Interviewer: The target is 5-formyltetrahydrofolate cyclo-ligase from Mycoplasma genitalium, with this sequence: MVDKNSLRKLMLLKRAELNDLEKSHLDQKINQKLMAFLITRPTIKNLALYIPIKNEVAFLDNFLDFLKLNKITSCFPSIVDQFNMKFIDQNNNEINPNDIDCFFIPLLAFNKANHRIGFGKGYYDRYLSLTSKKQLKIGIAYDFQYAEFTNDPWDYQLDLIICNG

The starting binder is this nanobody: QVQLVETGGGLVQPGGSLRLSCTASGFIFFIREMNWVRQAPGKGLEWLSGIDPYGLETYYVDSVKGRFTISRDNAKNTLYLQMNSLQPDDTAVYFCARSRYYGTRSVGGLDYWGQGTQVTVSS

Predicted complex (target, then binder):
Amino acid sequence: MVDKNSLRKLMLLKRAELNDLEKSHLDQKINQKLMAFLITRPTIKNLALYIPIKNEVAFLDNFLDFLKLNKITSCFPSIVDQFNMKFIDQNNNEINPNDIDCFFIPLLAFNKANHRIGFGKGYYDRYLSLTSKKQLKIGIAYDFQYAEFTNDPWDYQLDLIICNG
Amino acid sequence: QVQLVETGGGLVQPGGSLRLSCTASGFIFFIREMNWVRQAPGKGLEWLSGIDPYGLETYYVDSVKGRFTISRDNAKNTLYLQMNSLQPDDTAVYFCARSRYYGTRSVGGLDYWGQGTQVTVSS
Repeated sequence: MVDKNSLRKLMLLKRAELNDLEKSHLDQKINQKLMAFLITRPTIKNLALYIPIKNEVAFLDNFLDFLKLNKITSCFPSIVDQFNMKFIDQNNNEINPNDIDCFFIPLLAFNKANHRIGFGKGYYDRYLSLTSKKQLKIGIAYDFQYAEFTNDPWDYQLDLIICNG
Repeated sequence: QVQLVETGGGLVQPGGSLRLSCTASGFIFFIREMNWVRQAPGKGLEWLSGIDPYGLETYYVDSVKGRFTISRDNAKNTLYLQMNSLQPDDTAVYFCARSRYYGTRSVGGLDYWGQGTQVTVSS
């Protein structure tokens, strides 16, 4: 059993080792699964995405076009202060937490119980405390980001992990 | 309908400075990594610099490190290249380009390009 910081460093390294062809292939597979997930859930109208950094799974143009075609509004995180974030649409308007139907959530590692390890700043854990179980929380990751670790009692448990495997 | 439009090119004396701008439309700018590329007369394309979506991490080819600075203003959908200490061999058409995938540092990883702006460094 490894500490969380060692696991963060390991997963950042594994993602950095992806070459362009590998990443393209994996992102395409995952984006196809994202579209399939959303097609079966037409009540999802407001979708929170993340801004991909440090080789996180990217949202591809065909996925973003799919959202527009299916009238799914996307919103993105914006940092408010050292503790808090909000979600904004493309016009920079803040979206009420209760109006978001589904969150696609980035992570460095996930376990069998759908707990996640993020960058360690707690923005998602704090924001998600404002939400209810009616709002879906979906982790987006590569399958190599799976790890065995014990969650802290305050860590938020995701509903599902969508990955390439 | 992805569009990238470069401006700010022109004629400058050796040692001078220029600031290039690139206005983006047709895609969600603030979630994409962006890049600058140049093509000198009779030469191939050269990747110069890239910047992550937040503007926190920047990358440069060795030949421009310390002289060129990439930046972005996500509220204005605009990418910038500040070019200082320009020399005649910096003469080129400069292109703004969008990364296909995060972490791209080559021209092969760029999916949409502007039409370019001419920079000429001459006495």

Every structure and binding outcome we discuss is a computer prediction rather than a measurement.

With each chain numbered sequentially, the first trial makes Ile31Phe/Pro53Met in the binder. Where does it stand against our initial reference, the starting design?

Designer: Behind it in predicted binding. In the reference, binder Ile31 in CDR1 rests against target Ile51 and Phe76, and binder Pro53 in CDR2 meets that same Ile51. The variant cannot be placed reliably on the target. Larger side chains may crowd this hydrophobic patch, but either mutation could be responsible.

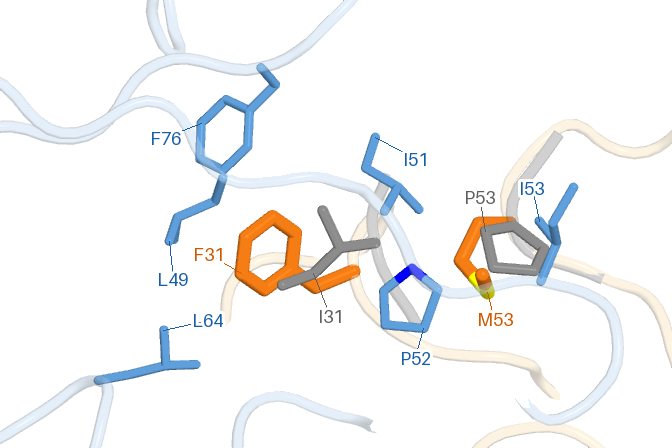
Ile31Phe/Pro53Met, with old side chains gray, new ones orange and target residues blue, including Ile51 and Phe76. Only one of the repeated predictions is pictured each time, with dashes for its possible hydrogen bonds; the text follows the consensus of the predictions, so the two can differ.

Interviewer: Does Phe30Arg/Arg32Lys/Tyr54Arg outperform the reference?

Designer: No, predicted binding is on par, so the reference stays. In CDR1, Arg30 keeps phenylalanine's contacts with target Ile51 and Phe76 and adds a hydrogen bond to target Asn92, while Lys32 preserves the salt bridge to target Asp61. In CDR2, Arg54 lies against target Ile51 and Ile53, as tyrosine does. Arginine's long hydrocarbon stem can apparently stand in for a ring.

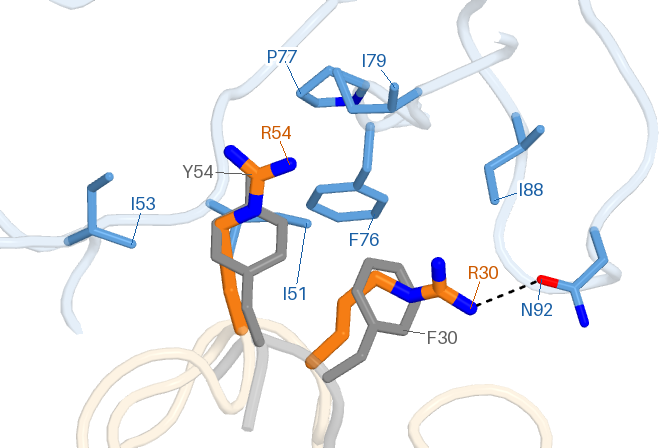
Phe30Arg and Tyr54Arg, with target Ile51, Ile53, Phe76 and Asn92.

Interviewer: What does Ile31Val/Pro53Leu/Tyr102Asn do to affinity?

Designer: It reduces predicted affinity. Besides altering both binder residues changed in the first trial, it removes the CDR3 ring that leans on target Ile53 and Lys54. Valine and asparagine offer less nonpolar surface than the residues they replace, which may matter, but there is no dependable bound structure to check.

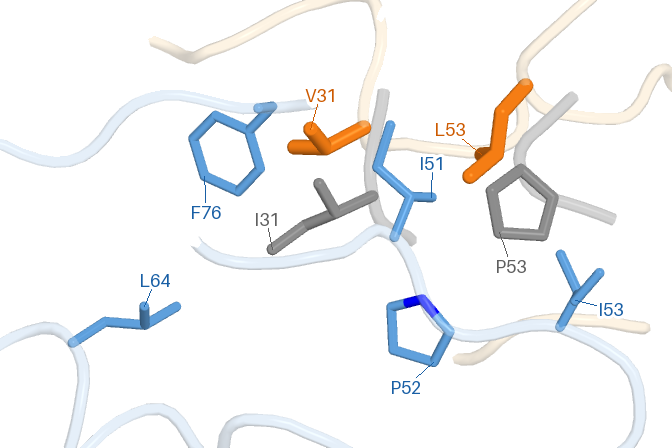
Ile31Val and Pro53Leu, with target Ile51, Ile53 and Phe76.

Interviewer: Where does Phe30Met alone stand?

Designer: Ahead in predicted binding, so it becomes the reference. Binder position 30 keeps its contact with target Phe76 and trades target Ile51 for Ile88, while binder Ile28 gains target Leu64. Methionine is hydrophobic but flexible, which plausibly lets CDR1 settle more comfortably than a rigid ring allows.

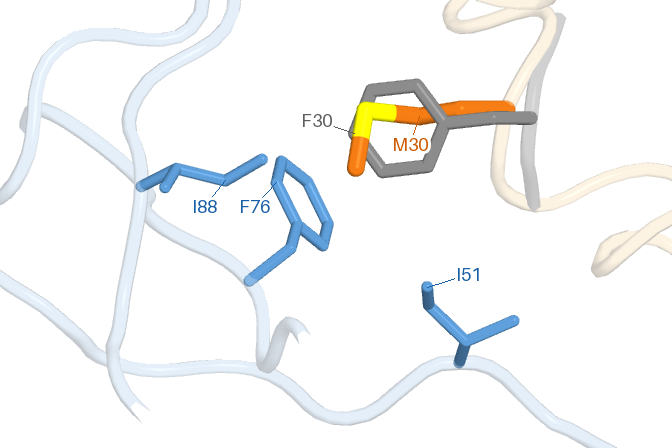
Phe30Met, with target Ile51, Phe76 and Ile88.

Interviewer: Does Ile28Tyr outperform this new reference?

Designer: No, it is predicted to underperform. Ile28 in CDR1 nestles against target Leu64, Phe76 and Gln90, and with tyrosine there the binder's placement becomes uncertain. This single mutation accounts for the loss, perhaps because a large ring with a polar tip fits the site poorly.

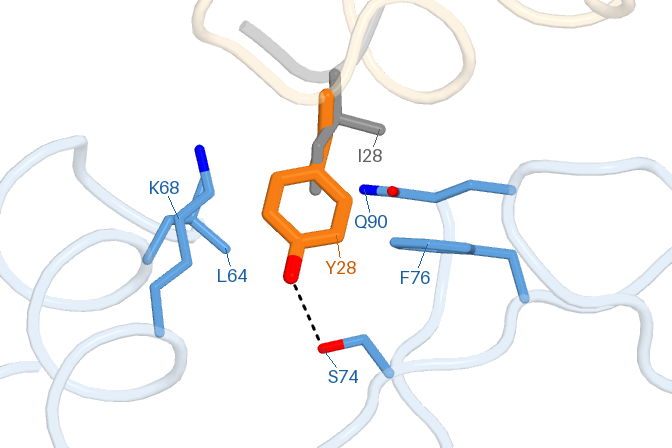
Ile28Tyr, with target Leu64, Phe76 and Gln90.

Interviewer: How does Arg98Asn/Tyr112Lys, in CDR3, affect affinity?

Designer: It lowers computed affinity. Binder Arg98 forms a salt bridge with target Asp61, whereas the shorter, neutral asparagine makes no lasting contact. Binder position 112 only grazes Asp61, before and after. CDR1 picks up hydrophobic contacts, but binder Tyr101 loses its hydrogen bond to target Ser24. I suspect the missing salt bridge, though this trial does not isolate it.

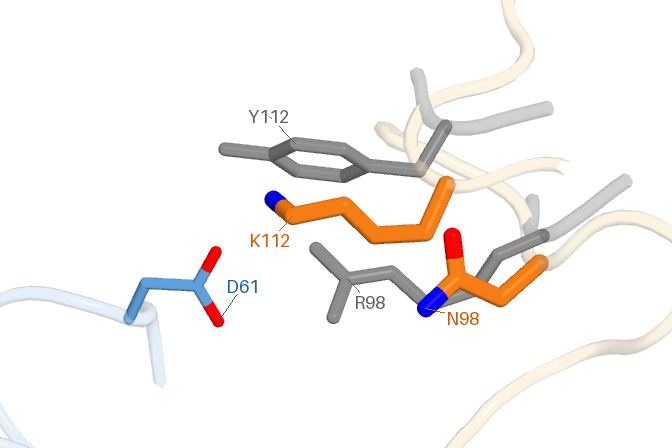
Arg98Asn/Tyr112Lys, with target Asp61.

Interviewer: How does Arg98Lys/Tyr101Thr compare with the reference?

Designer: Level in predicted binding, so neither mutation is kept. Binder Lys98 maintains the bridge to target Asp61, suggesting that positive charge is what counts there. Tyr101 in CDR3 touches target Lys23, Ser24 and Asp27, while threonine retains only Lys23. Gains elsewhere may compensate, including hydrogen bonds from binder Arg32 and Tyr102 to the target backbone.

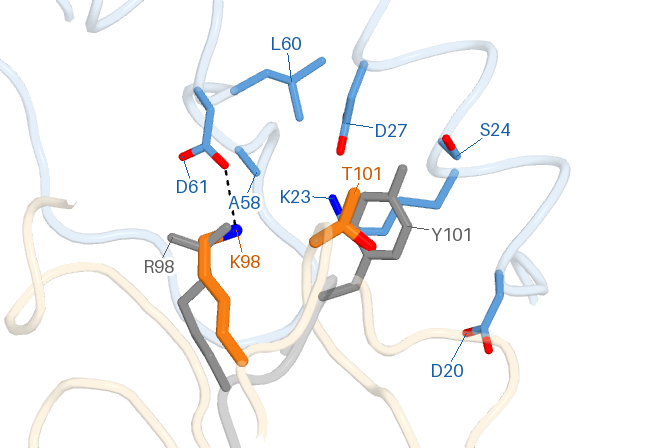
Arg98Lys/Tyr101Thr, with target Lys23, Ser24, Asp27 and Asp61.

Interviewer: Is Ile28Thr/Tyr54Arg/Tyr102His an improvement?

Designer: No, modelled binding is weaker, and no convincing complex emerges. Threonine puts a smaller, polar side chain where isoleucine meets target Leu64 and Phe76, and histidine shrinks the ring beside target Ile53 and Lys54. Tyr54Arg is tolerated in the second trial, so the other two seem likelier causes.

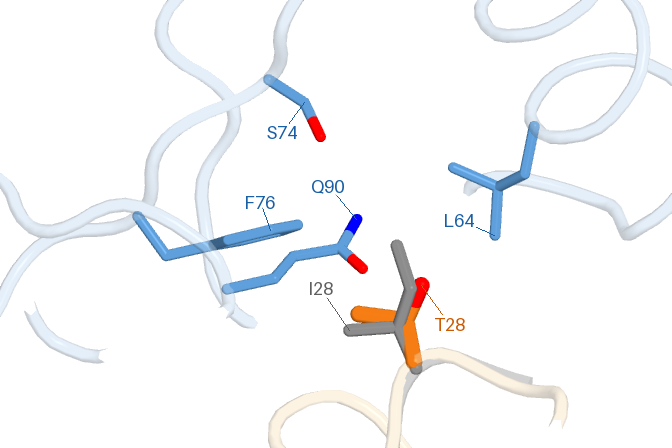
Ile28Thr, with target Leu64, Phe76 and Gln90.

Interviewer: What does Tyr112Asn do to affinity?

Designer: It leaves predicted affinity about the same, and the reference stands. The binder's tyrosine only brushes target Asp61, and asparagine has no consistent partner, so there seems little to lose. Elsewhere in CDR3, Arg100, Tyr101 and Tyr102 gain contacts with target Ser24, Ala58 and Asn55, respectively, without evident benefit.

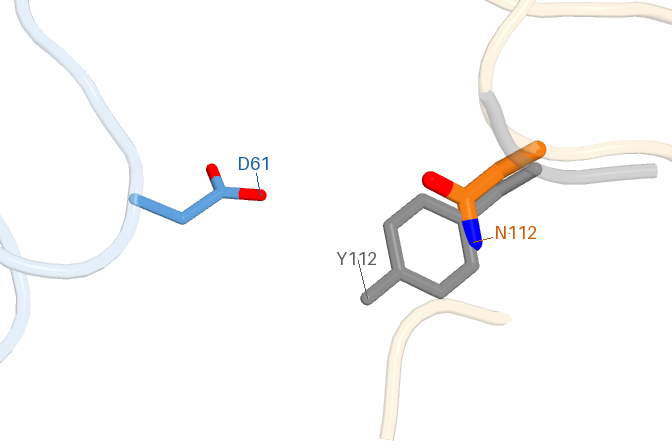
Tyr112Asn, with target Asp61.

Interviewer: Where does Met30Leu/Arg32Lys/Leu56Ile land?

Designer: Level with the reference in modelled binding, so it is not carried forward. Binder Leu30 touches target Ile51 and Phe76, where methionine touches Phe76 and Ile88. Binder Lys32 only skims target Phe59 and Asp61, losing the salt bridge, and position 56 in CDR2 has no stable contact either way. A new contact between binder Ile31 and target Pro52 may help offset the loss.

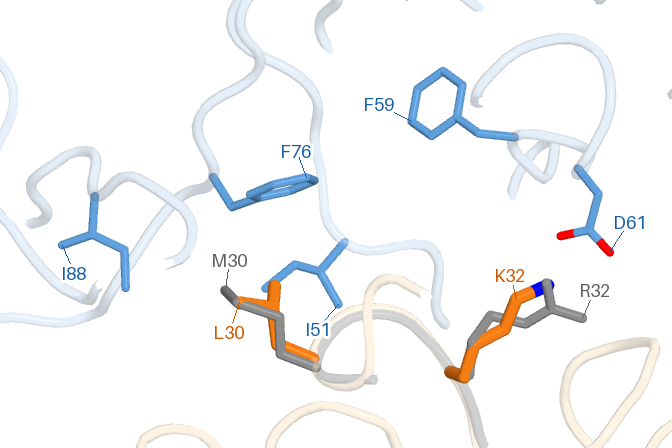
Met30Leu and Arg32Lys, with target Ile51, Phe59, Asp61, Phe76 and Ile88.

Interviewer: Does Ile31Leu/Pro53Trp beat the reference?

Designer: No, it is predicted to bind far worse, with no trustworthy docked arrangement. Both original residues sit against target Ile51. Leucine changes the branching at binder position 31, while tryptophan adds considerable bulk and removes proline's restraint on CDR2. Either could spoil a close fit.

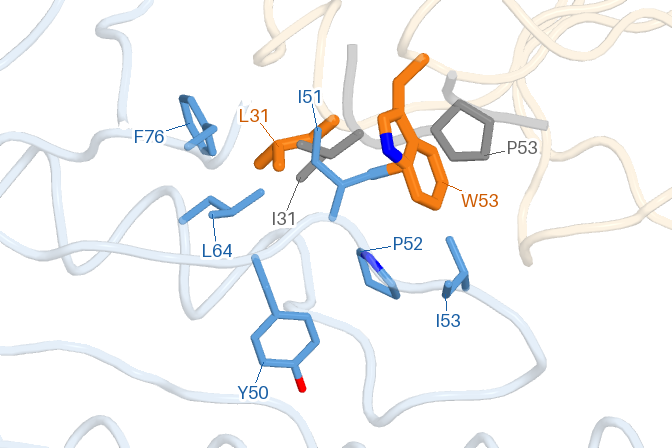
Ile31Leu/Pro53Trp, with target Ile51, Pro52, Ile53 and Phe76.

Interviewer: What is the effect of Glu33Ser/Tyr54Arg on affinity?

Designer: It raises predicted affinity, and both mutations join Met30 in the reference. Position 33 in CDR1 has no persistent target contact before or after, and binder Arg54 keeps tyrosine's contacts with target Ile51 and Ile53. The gains lie elsewhere: binder Ile31 reaches target Pro52, binder Tyr101 reaches target Asp20, and binder Tyr102 hydrogen-bonds to the backbone of target Lys54.

Both mutations make the binder more positive, which might suit a site containing aspartates. Neither is tried alone, so the credit belongs to the pair.

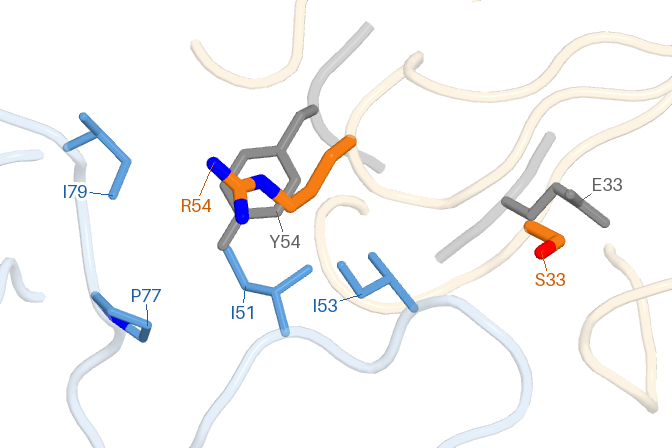
Glu33Ser/Tyr54Arg, with target Ile51, Ile53, Pro77 and Ile79.

Interviewer: Where does Arg32Lys/Leu56Glu/Arg100Lys stand against that?

Designer: Ahead in computed binding, and all three are carried forward. Binder Lys32 holds the salt bridge to target Asp61. Binder Glu56 makes a glancing contact with target Ile53, where leucine has nothing steady, and position 100 in CDR3 remains without a regular partner. Binder Ile31 adds target Leu64, hinting at a snugger CDR1, but the mutated residues' own contacts do not explain the gain.

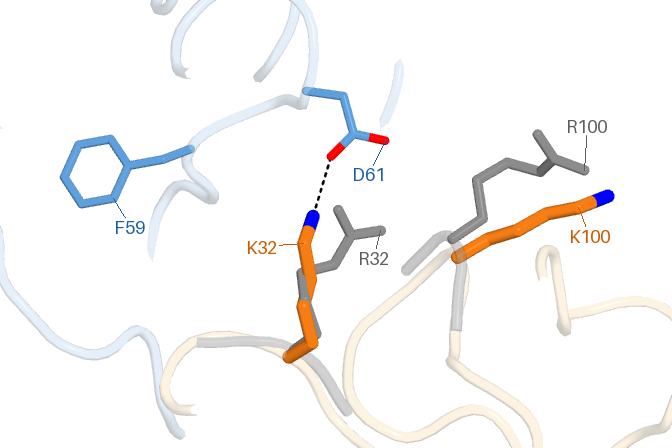
Arg32Lys and Arg100Lys, with target Phe59 and Asp61.

Interviewer: Does Met30Leu/Ser33Gln/Lys100Pro outperform the updated reference?

Designer: No, its predicted binding is poorer. Binder Met30 by now lies against target Ile51 and Phe76, and leucine does likewise. Binder position 33 still has no partner, while Pro100 comes just within reach of target Ala58 and Leu60. Despite some new contacts, binder Ile28, Tyr101 and Tyr102 lose target Leu64, Asp20 and Ile53, respectively. Proline may reshape CDR3, though its effect cannot be separated from the others.

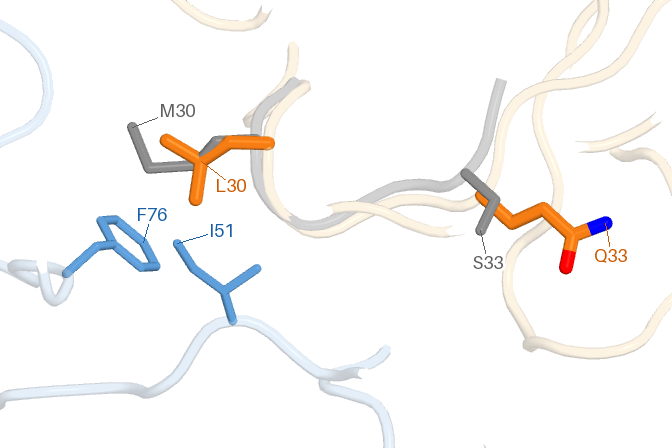
Met30Leu and Ser33Gln, with target Ile51 and Phe76.

Interviewer: What happens to affinity with Ile31Val/Arg54Phe/Tyr102Ser?

Designer: Predicted affinity drops sharply, and the bound position is too uncertain to interpret. In the reference, binder Ile31 contacts target Ile51, Pro52, Leu64 and Phe76, and binder Tyr102 lies along target Ile53, Lys54 and Asn55. Shrinking both probably sacrifices packing. Phenylalanine also removes the charge of binder Arg54, beside target Ile51 and Ile53, which could contribute.

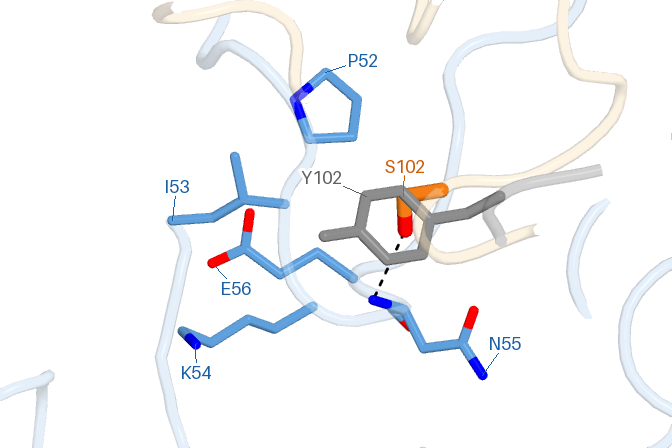
Tyr102Ser, with target Ile53, Lys54 and Asn55.

Interviewer: Where does Lys32Leu/Arg98Ala stand?

Designer: Far behind the reference in predicted binding. Both original binder residues form salt bridges with target Asp61, which neither leucine nor alanine can do, and the variant finds no credible placement. The likely explanation is that this aspartate needs a positive partner when the binder covers it.

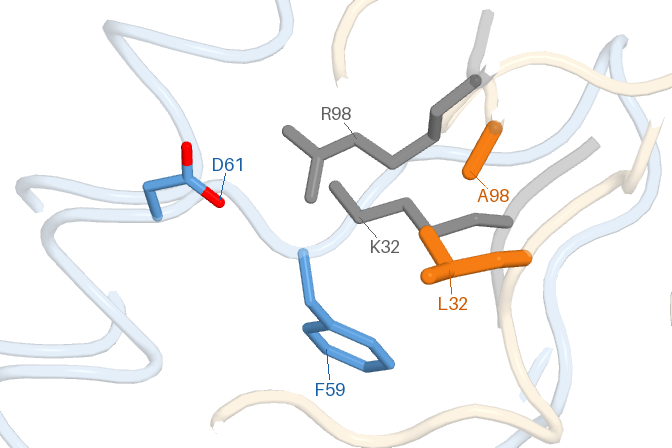
Lys32Leu/Arg98Ala, with target Phe59 and Asp61.

Interviewer: Which design is best overall?

Designer: The one carrying Phe30Met/Arg32Lys/Glu33Ser/Tyr54Arg/Leu56Glu/Arg100Lys. It is predicted to bind far better than the starting nanobody, with moderate confidence in the interface.

Its sequence is: QVQLVETGGGLVQPGGSLRLSCTASGFIFMIKSMNWVRQAPGKGLEWLSGIDPRGEETYYVDSVKGRFTISRDNAKNTLYLQMNSLQPDDTAVYFCARSKYYGTRSVGGLDYWGQGTQVTVSS

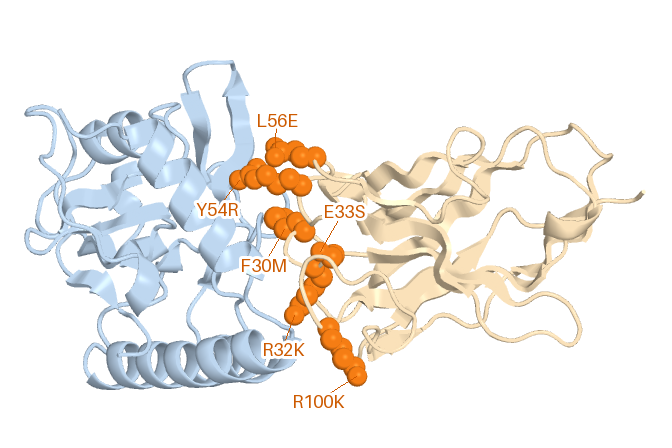
The final complex, with the target pale blue, the binder pale orange and side chains that differ from the start as orange spheres.

Interviewer: So what does this target want from a binder?

Designer: The predictions favor medium-sized hydrophobic side chains over the patch formed by target Ile51, Pro52, Leu64 and Phe76. Binder Ile28, Met30 and Ile31 supply them, with position 30 the most forgiving.

They also favor positive charges at binder positions 32 and 98, facing target Asp61, where either lysine or arginine can form the bridge. Binder Tyr102 provides a ring along target Ile53 to Asn55, and binder Arg54 a long side chain across target Ile51 and Ile53, favored together with Ser33. Binder Glu57 pairs with target Lys54, while binder Asp111 sits near the like-charged target Asp61, but no trial tests either.

The predictions argue against tyrosine at binder position 28 and against stripping the positive charges around target Asp61. Every variant that replaces binder Ile31, Pro53 or Tyr102 also falls behind, although always with several mutations at once, so the cautious choice is to keep those three and avoid adding bulk beside target Ile51.